Target, the RPW8 domain-containing protein from Ziziphus jujuba: MALVAAFGLLFDAVRDVNNNTSKFKFQLKRIKGKLEALDPLIKQIKEFDSELDLQKWEARDFEEQMTEGERVVRFCPQLHLWNIRKKHHCTEKLLELDESLKRLMQILQIQIIRDLKETLILTNDIHRKIMGIRK

Starting minibinder: SIESMPKEIEDLAKELEKAAKEGDDKEAAKILGKILDKVMSKHRAYQKAAKVNPEIKKLLEQLTVRIQILEKDKETLEELAKQ

A model of the two together, with the target as the first chain:
């Protein structure tokens, strides 16, 4: 629940910022791409929570990272002062967000593969039972 | 809270088997339609992941074949129900 809300707020922030700034364009484009790939997976977590192997501590950690990520995404493009240290800090924070999203994608992809393999077994069993019930 | 998708499909599969054994082909076809709806929803949800993960893409292609087979099974049950 809290993870899904934090994801939505982060995704909204990235959409808003991408439409209104050219700053950090490369980093924000990469982050947006990962959010787009994660969106259907996050919706699955909401719908099928008991099927996913995401423990409470993992979900809280990702929620916190997404909340900080939203703040960074909204704040960093608004910097008017051009000093190397502030630009480096923002680039570093956006990289941290990107790595967190990559890690979440990897965890969810493993769960998707498991789920798909189970679904293939179930659908095959259903077909075989329909064809073989009279046997 | 929402039941897990594999468990929901398993429960529907048990209902389908019962209906088919009792010769209730109309009910069997209806239940198979519910299974297909859930399987197709899952197929849609994973499409973006398939773009970045070749194993997911391969599994989704296999699931497409399974969906087609089950769609044919549903048509067969519907034809039998008209008997």
């Amino acid at each position: 629940m809290a993870l899904v809300a934090a994801f939505g707020l982060l995704f909204d922030a990235v959409r808003d910022v991408n439409n209104n700034t050219s700053k950090f364009k490369f980093q924000l484009k990469r982050i947006k791409g990962k959010l787009e790939a994660l969106d259907p997976l996050i919706k699955q977590i909401k719908e099928f929570d008991s099927e996913l192997d995401l423990q409470k501590w993992e979900a809280r950690d990702f929620e916190e990272q997404m909340t900080e990520g939203e703040r960074v995404v909204r704040f960093c493009p608004q910097l008017h002062l051009w000093n190397i240290r502030k630009k480096h800090h923002c680039t570093e924070k956006l990289l941290e967000l990107d790595e967190s999203l990559k890690r979440l994608m990897q965890i969810l992809q493993i769960q998707i593969i498991r789920d798909l393999k189970e679904t293939l077994i179930l659908t095959n069993d259903i077909h075989r039972k329909i064809m073989g019930i009279r046997k | 809270s929402i039941e897990s998708m594999p468990k929901e499909i398993e429960d529907l599969a048990k209902e389908l088997e019962k209906a088919a054994k009792e010769g209730d082909d109309k009910e069997a076809a209806k239940i198979l339609g519910k299974i297909l709806d859930k399987v197709m929803s899952k197929h849609r949800a994973y499409q973006k992941a398939a773009k970045v993960n070749p194993e997911i893409k391969k599994l989704l292609e296999q699931l497409t074949v399974r969906i087609q087979i089950l769609e044919k099974d549903k048509e067969t049950l519907e034809e039998l129900a008209k008997q």

All structures and binding outcomes here are computational estimates, and none has been measured.

## Trial 1

Imagine adding S4L+K48R+R66S to the parent sequence, meaning the best binder so far. How does predicted affinity compare?

Result: It is roughly unchanged. The binder's Leu4 gains contact with target Asp115, and Arg48 rests on target Pro40 as lysine did. Ser66 trades arginine's packing on target Thr123 and Asn124 for a hydrogen bond to Asn124. The swaps are dropped.

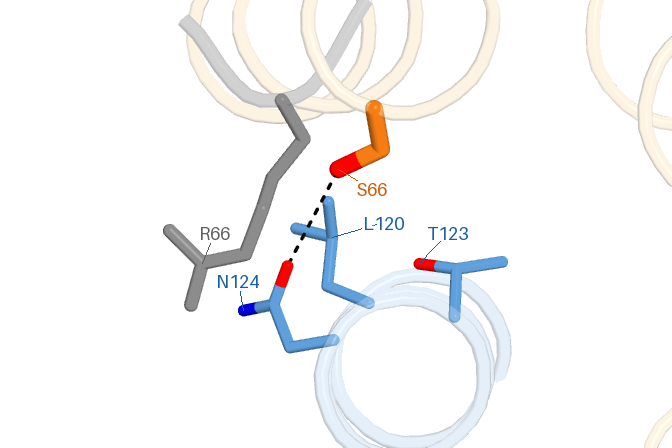
R66S near target Leu120, Thr123 and Asn124, with the old side chain gray, the new one orange and target residues blue. These views use one predicted model apiece and draw its polar contacts as dashes; the description keeps to bonds found in a majority of the models.

## Trial 2

Would E3F+K42Y+R66V be a step backward?

Result: No, the prediction is more like standing still. Binder Tyr42 gives up lysine's salt bridge to target Asp115 and lies against Gln44 instead. Phe3 finds target Ile45, while Val66 holds only target Thr123. New hydrophobic contact may offset the lost charge pair, and the parent stays.

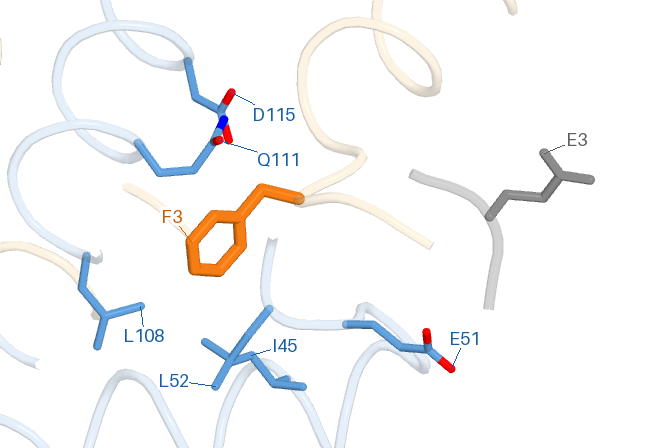
E3F near target Ile45, Leu52 and Leu108, with the old binder laid onto the new pose.

## Trial 3

Does predicted binding rise after E10I+K48I+N53I?

Result: No, it falls sharply, and the swaps are rejected. In the parent, Glu10 touches target Leu122, Lys48 touches target Pro40, and the loop residue Asn53 hydrogen-bonds to target Gln109. Isoleucine cannot make that bond, and three new greasy side chains may suit these spots poorly. The variant has no reliable modelled placement, however, so the cause is uncertain.

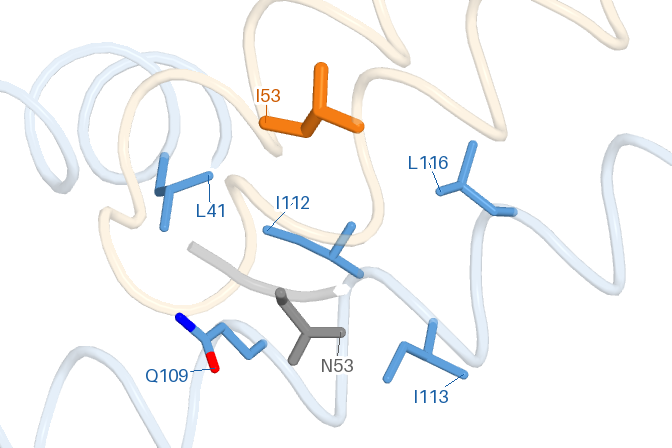
N53I near target Gln109, Ile112 and Ile113, with the variant laid onto the earlier pose.

## Trial 4

Should K7D+L32A+Y46F go into an affinity-maturation round?

Result: It is optional, as predicted binding seems unaffected, and the parent is kept. Without a hydroxyl, binder Phe46 loses the hydrogen bonds to target Gln44 and Asp115, yet still covers Ile112 and Leu116. This suggests the ring matters more than its polar tip. Ala32 lets go of target Ile130, which binder Leu77 now touches, and Asp7 makes no lasting contact.

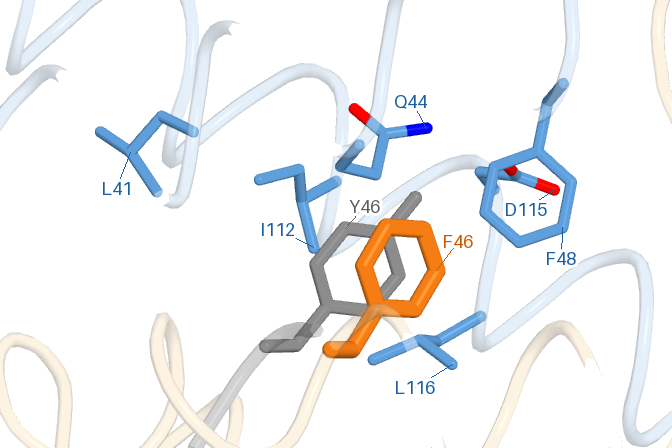
Y46F among target Gln44, Ile112, Asp115 and Leu116.

## Trial 5

Should we expect A13N+E17Q+I69T to leave binding intact, or change it?

Result: Predicted binding is left intact. Binder Asn13 and Thr69 keep their predecessors' contacts with target Ile126 and His127. Gln17 still touches target Lys129 but lacks the charge for glutamate's salt bridge, which therefore appears dispensable. Nothing is carried forward.

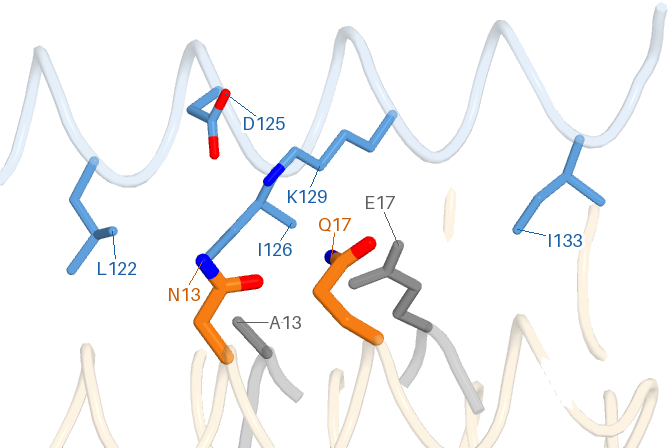
A13N and E17Q near target Ile126, Lys129 and Ile133.

## Trial 6

If a variant differs from the parent sequence only by K21P+L32N+L70I, how does its affinity compare?

Result: Predicted affinity is comparable, so the parent stands. Binder Asn32 only grazes target Ile130, where leucine packed, and Ile70 keeps target Thr123 but loses His127. New hydrogen bonds from binder Arg66 may compensate. Pro21, like the lysine before it, stays clear of the target.

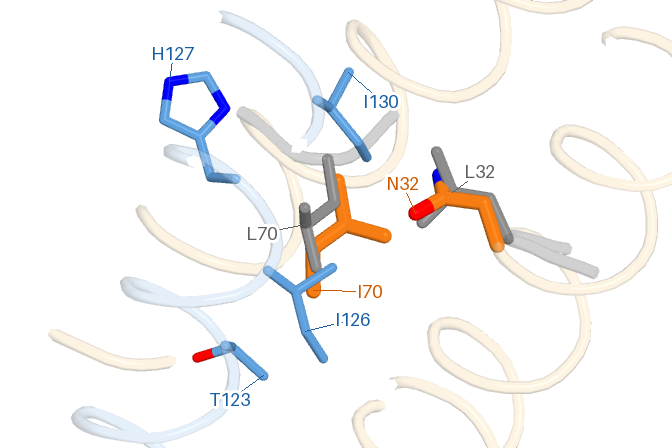
L70I and L32N near target Thr123, His127 and Ile130.

## Trial 7

Would E10Q+K21R+A49S set the binder back?

Result: No, the prediction holds level. Binder Gln10 loses touch with target Leu122, while the longer Arg21 reaches target Ile133. In helix 2, Ser49 is nearly as small as alanine and likewise only skims target Leu41 and Ile112. These swaps are set aside.

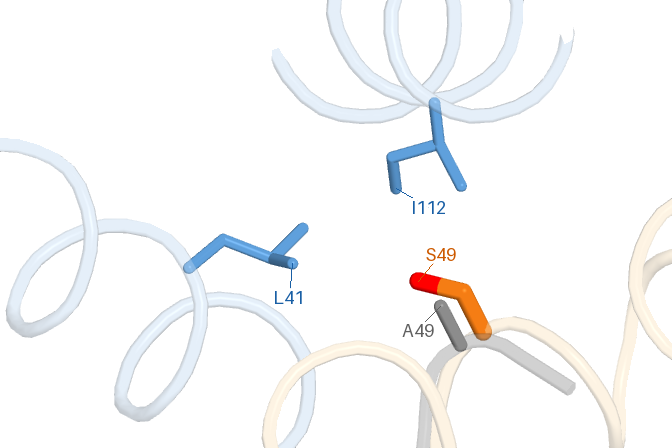
A49S beside target Leu41 and Ile112.

## Trial 8

Does I2Q+A45W+R66S raise predicted binding?

Result: No, it stays flat, and the parent remains. Binder Ala45 only brushed target Pro40 and Leu41. The bulky Trp45 settles on polar target Gln44, which loses its hydrogen bond with binder Tyr46, so the ring may bring little net gain. Gln2 has no steady partner, and Ser66 again bonds to target Asn124.

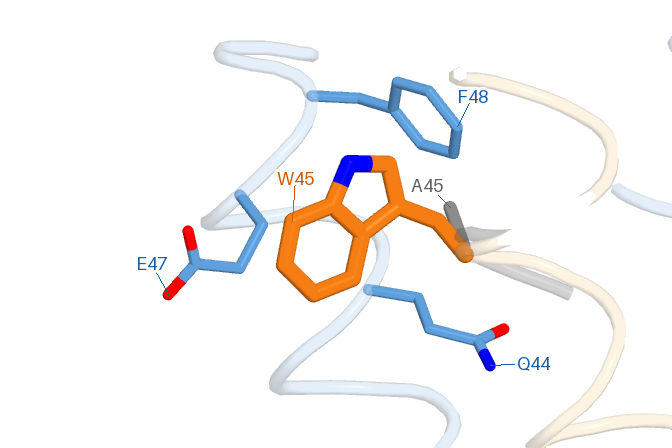
A45W near target Gln44, Glu47 and Phe48, with the old binder laid onto the new pose.

## Trial 9

Does E17K+A20K+L70F belong in a maturation round?

Result: It is optional, with no clear predicted effect, and is not adopted. Binder Lys17 loses the salt bridge to target Lys129 and turns to Ile130 and Ile133. Lys20 reaches further than alanine, bonding to the target backbone at Met131 and Ile133, and Phe70 adds target Ile126. Losses elsewhere, including binder Val39 on target Thr119, may cancel these gains.

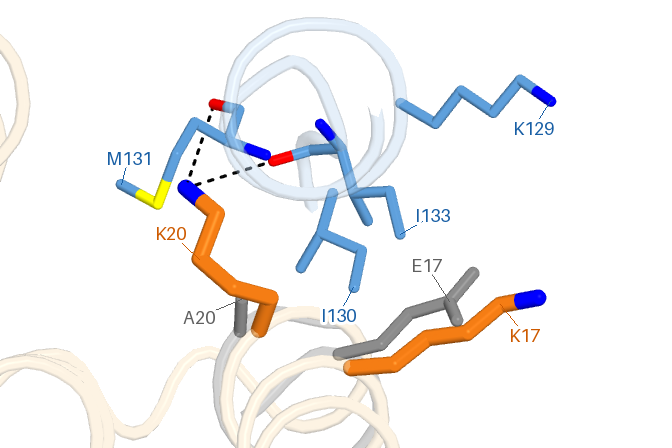
A20K and E17K near target Lys129, Ile130, Met131 and Ile133.

## Trial 10

Should we expect E3Q+E10K+L32E to alter binding?

Result: No, predicted binding holds, and so does the parent. Binder Lys10 lies on target Leu122 as glutamate did, suggesting that this contact depends little on charge. Glu32 withdraws from target Ile130 as binder Leu77 moves in, and Gln3 hardly meets target Asp53.

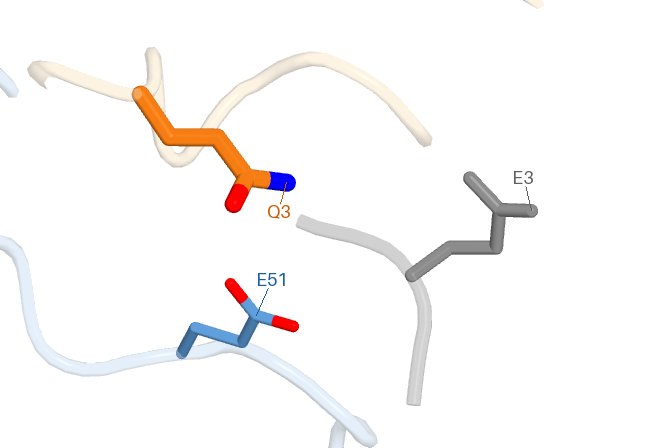
E3Q near target Glu51, with the old binder laid onto the new pose.

## Trial 11

Picture the parent sequence with L60M+R66I+D73H. Is its predicted affinity higher, lower or comparable?

Result: It is comparable. In binder helix 3, Met60 takes over leucine's contact with target Leu116, and Ile66 adds target His127. His73 keeps aspartate's hydrogen bond to His127, forms another to target Arg134 and touches Met131. The contacts do not explain why this brings no gain, and the swaps are dropped.

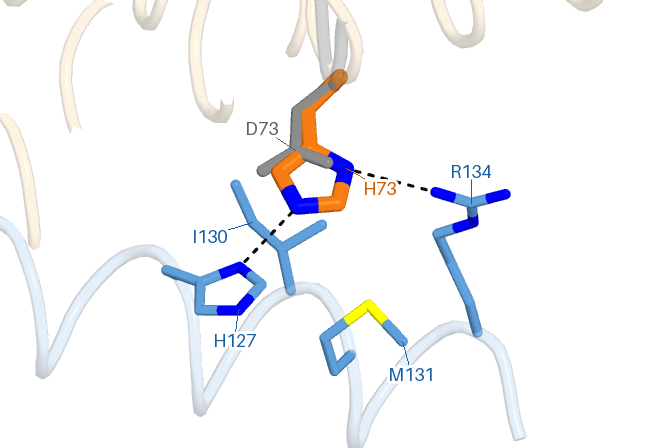
D73H among target His127, Ile130, Met131 and Arg134.

## Trial 12

Would I9V+R66F+I69M be a backward step?

Result: No, it is predicted to make little difference. Binder Val9 and Met69 preserve the isoleucines' contacts with target Leu122 and His127. Phe66 exchanges arginine's contact with target Thr123 for Leu120 and keeps Asn124. Position 66 seems to accept very different side chains, and the parent carries on.

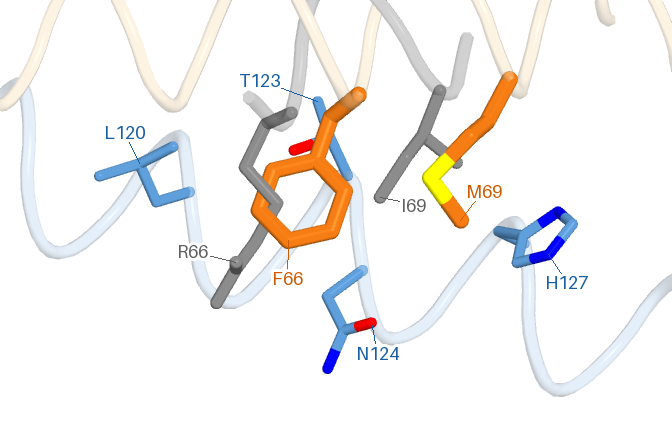
R66F and I69M near target Leu120, Asn124 and His127.

## Trial 13

Does predicted binding go up with I9V+E17L+I69A?

Result: No, it remains level. This time binder Val9 only skirts target Leu122. Leu17 leans on target Lys129 without the salt bridge, and even the small Ala69 still meets target His127. These positions appear forgiving, but the swaps are not kept.

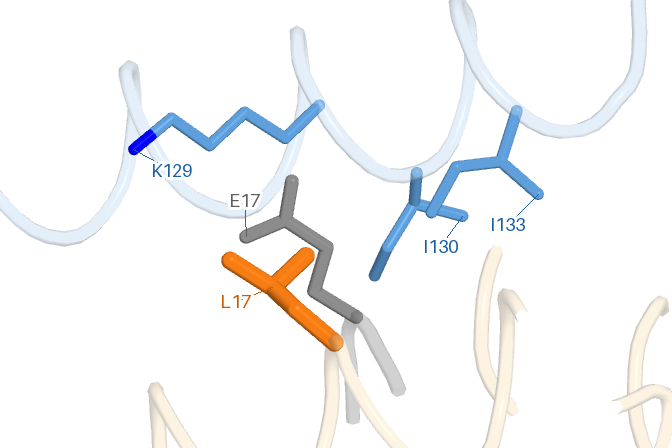
E17L near target Lys129, Ile130 and Ile133.

## Trial 14

Should P6N+A20L+A49F go into a maturation round?

Result: Yes, it boosts predicted binding, and this variant becomes the parent sequence. Where proline made only glancing contact, binder Asn6 hydrogen-bonds to target Asp115, Glu118 and Thr119. Leu20 extends alanine's contact with target Ile133 to Ile130 and Arg134. Phe49 replaces an alanine that scarcely reached the target and packs against its Ala37, Met105, Gln109 and Ile112.

Larger hydrophobic side chains plausibly cover nonpolar surface that the alanines left open, while asparagine suits its polar neighbours. The swaps arrive together, so none can take sole credit.

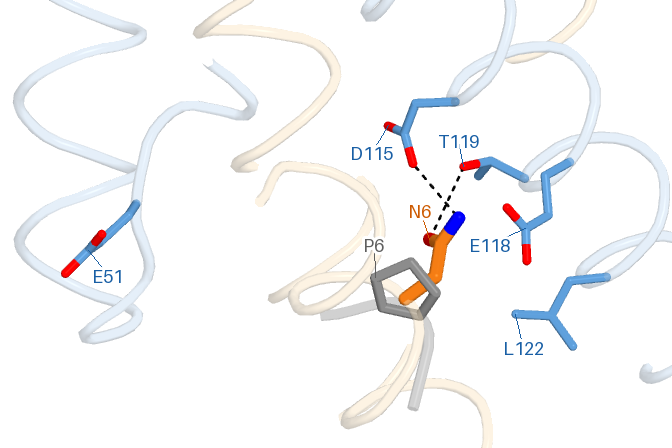
P6N near target Asp115, Glu118, Thr119 and Leu122.

## Trial 15

Should we expect K48A+A50G+V52I to leave binding as it is, or change it?

Result: It changes predicted binding for the better, and all three swaps join the parent sequence. Binder Ala48 touches target Ala37, as lysine does in the preceding parent. Position 50 still has no stable contact, and Ile52, like valine, only brushes target Met105 and Gln109.

The swapped residues' own contacts do not explain the gain. Next to them, binder Phe49 now also reaches target Leu108, so the end of helix 2 may seat that ring better.

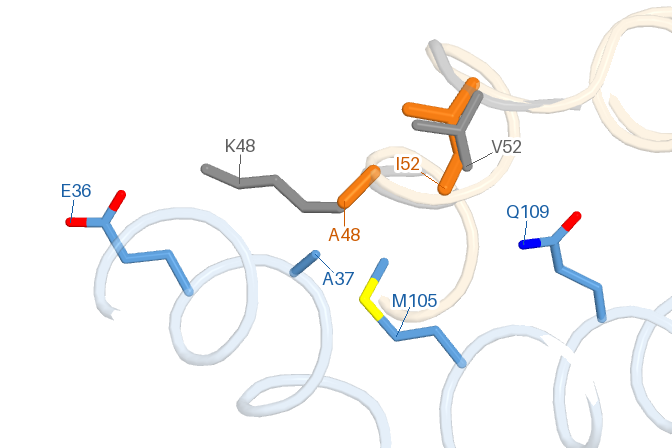
K48A and V52I near target Ala37, Met105 and Gln109.

## Trial 16

Imagine the parent sequence carrying K21E+K38G+L60R. How does its affinity compare?

Result: Predicted affinity is much the same, and the parent is retained. Binder Glu21 and Gly38 give up the lysines' contacts with target Ile133 and Phe48, respectively, so those contacts seem to contribute little. Arg60 still rests on target Leu116, probably using its hydrocarbon stem in place of leucine.

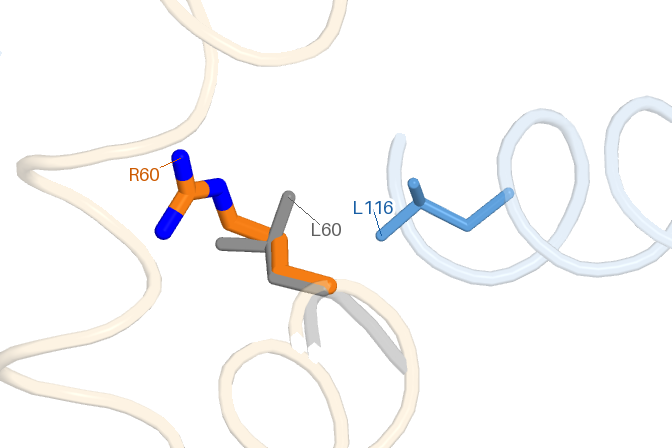
L60R beside target Leu116.

## Trial 17

Would S1H+N6H+L20F be a step backward?

Result: No, the prediction stands still, and the swaps are left out. Binder His1 keeps serine's backbone hydrogen bond with target Glu51 and adds contact with Asp53. Phe20 covers target Ile130 and Ile133 as leucine did, plus Lys129. His6 packs on target Glu118 and Leu122 but loses asparagine's hydrogen bonds, which suggests that they are not essential.

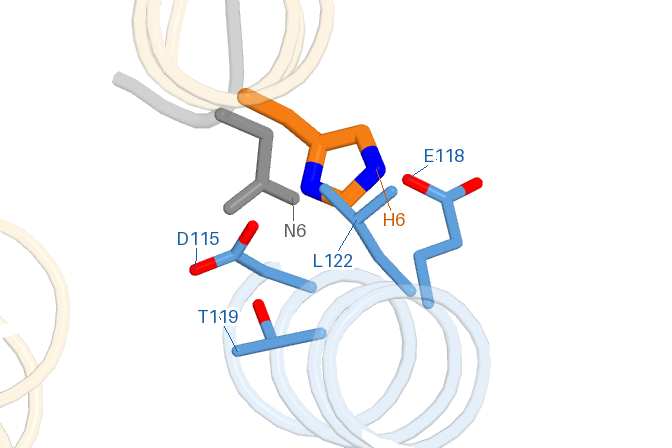
N6H near target Asp115, Glu118, Thr119 and Leu122.

## What the target favors

The best predicted binder carries P6N+A20L+K48A+A49F+A50G+V52I: SIESMNKEIEDLAKELEKALKEGDDKEAAKILGKILDKVMSKHRAYQAFGKINPEIKKLLEQLTVRIQILEKDKETLEELAKQ

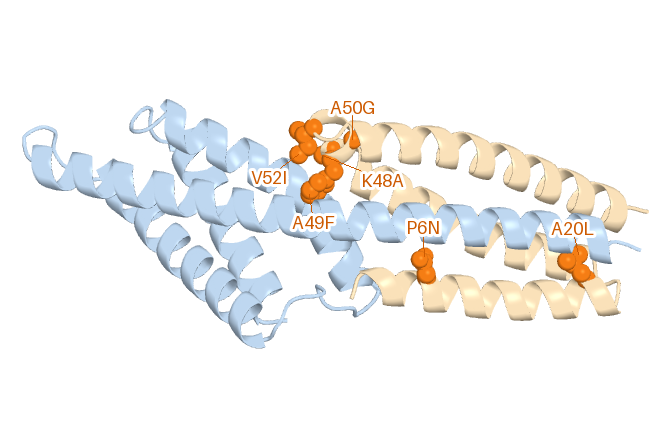
The final complex, with the target pale blue, the binder pale orange and side chains that differ from the start as orange spheres.

The predictions favor hydrophobic coverage along the target helix from Met105 to Ile133. At one end, they favor a large ring at binder position 49, against target Met105, Leu108 and Ile112, with small residues at 48 and 50 beside it. At the other, leucine or phenylalanine at binder position 20 suits target Ile130 and Ile133. These preferences are inferred from grouped swaps.

In between, an aromatic residue at binder position 46 covers target Ile112 and Leu116. The binder's Ile56, Leu59 and Leu63, never varied, line target Ile113, Leu116 and Leu120. Asparagine at binder position 6 complements target Asp115, Glu118 and Thr119, though histidine is tolerated.

Binder positions 17, 32, 66 and 69 accept varied side chains, and extra bulk at 45 or 70 brings no evident predicted gain. The combination to avoid is isoleucine at binder positions 10, 48 and 53 together, and the cautious choice is to keep Asn53 with its hydrogen bond to target Gln109.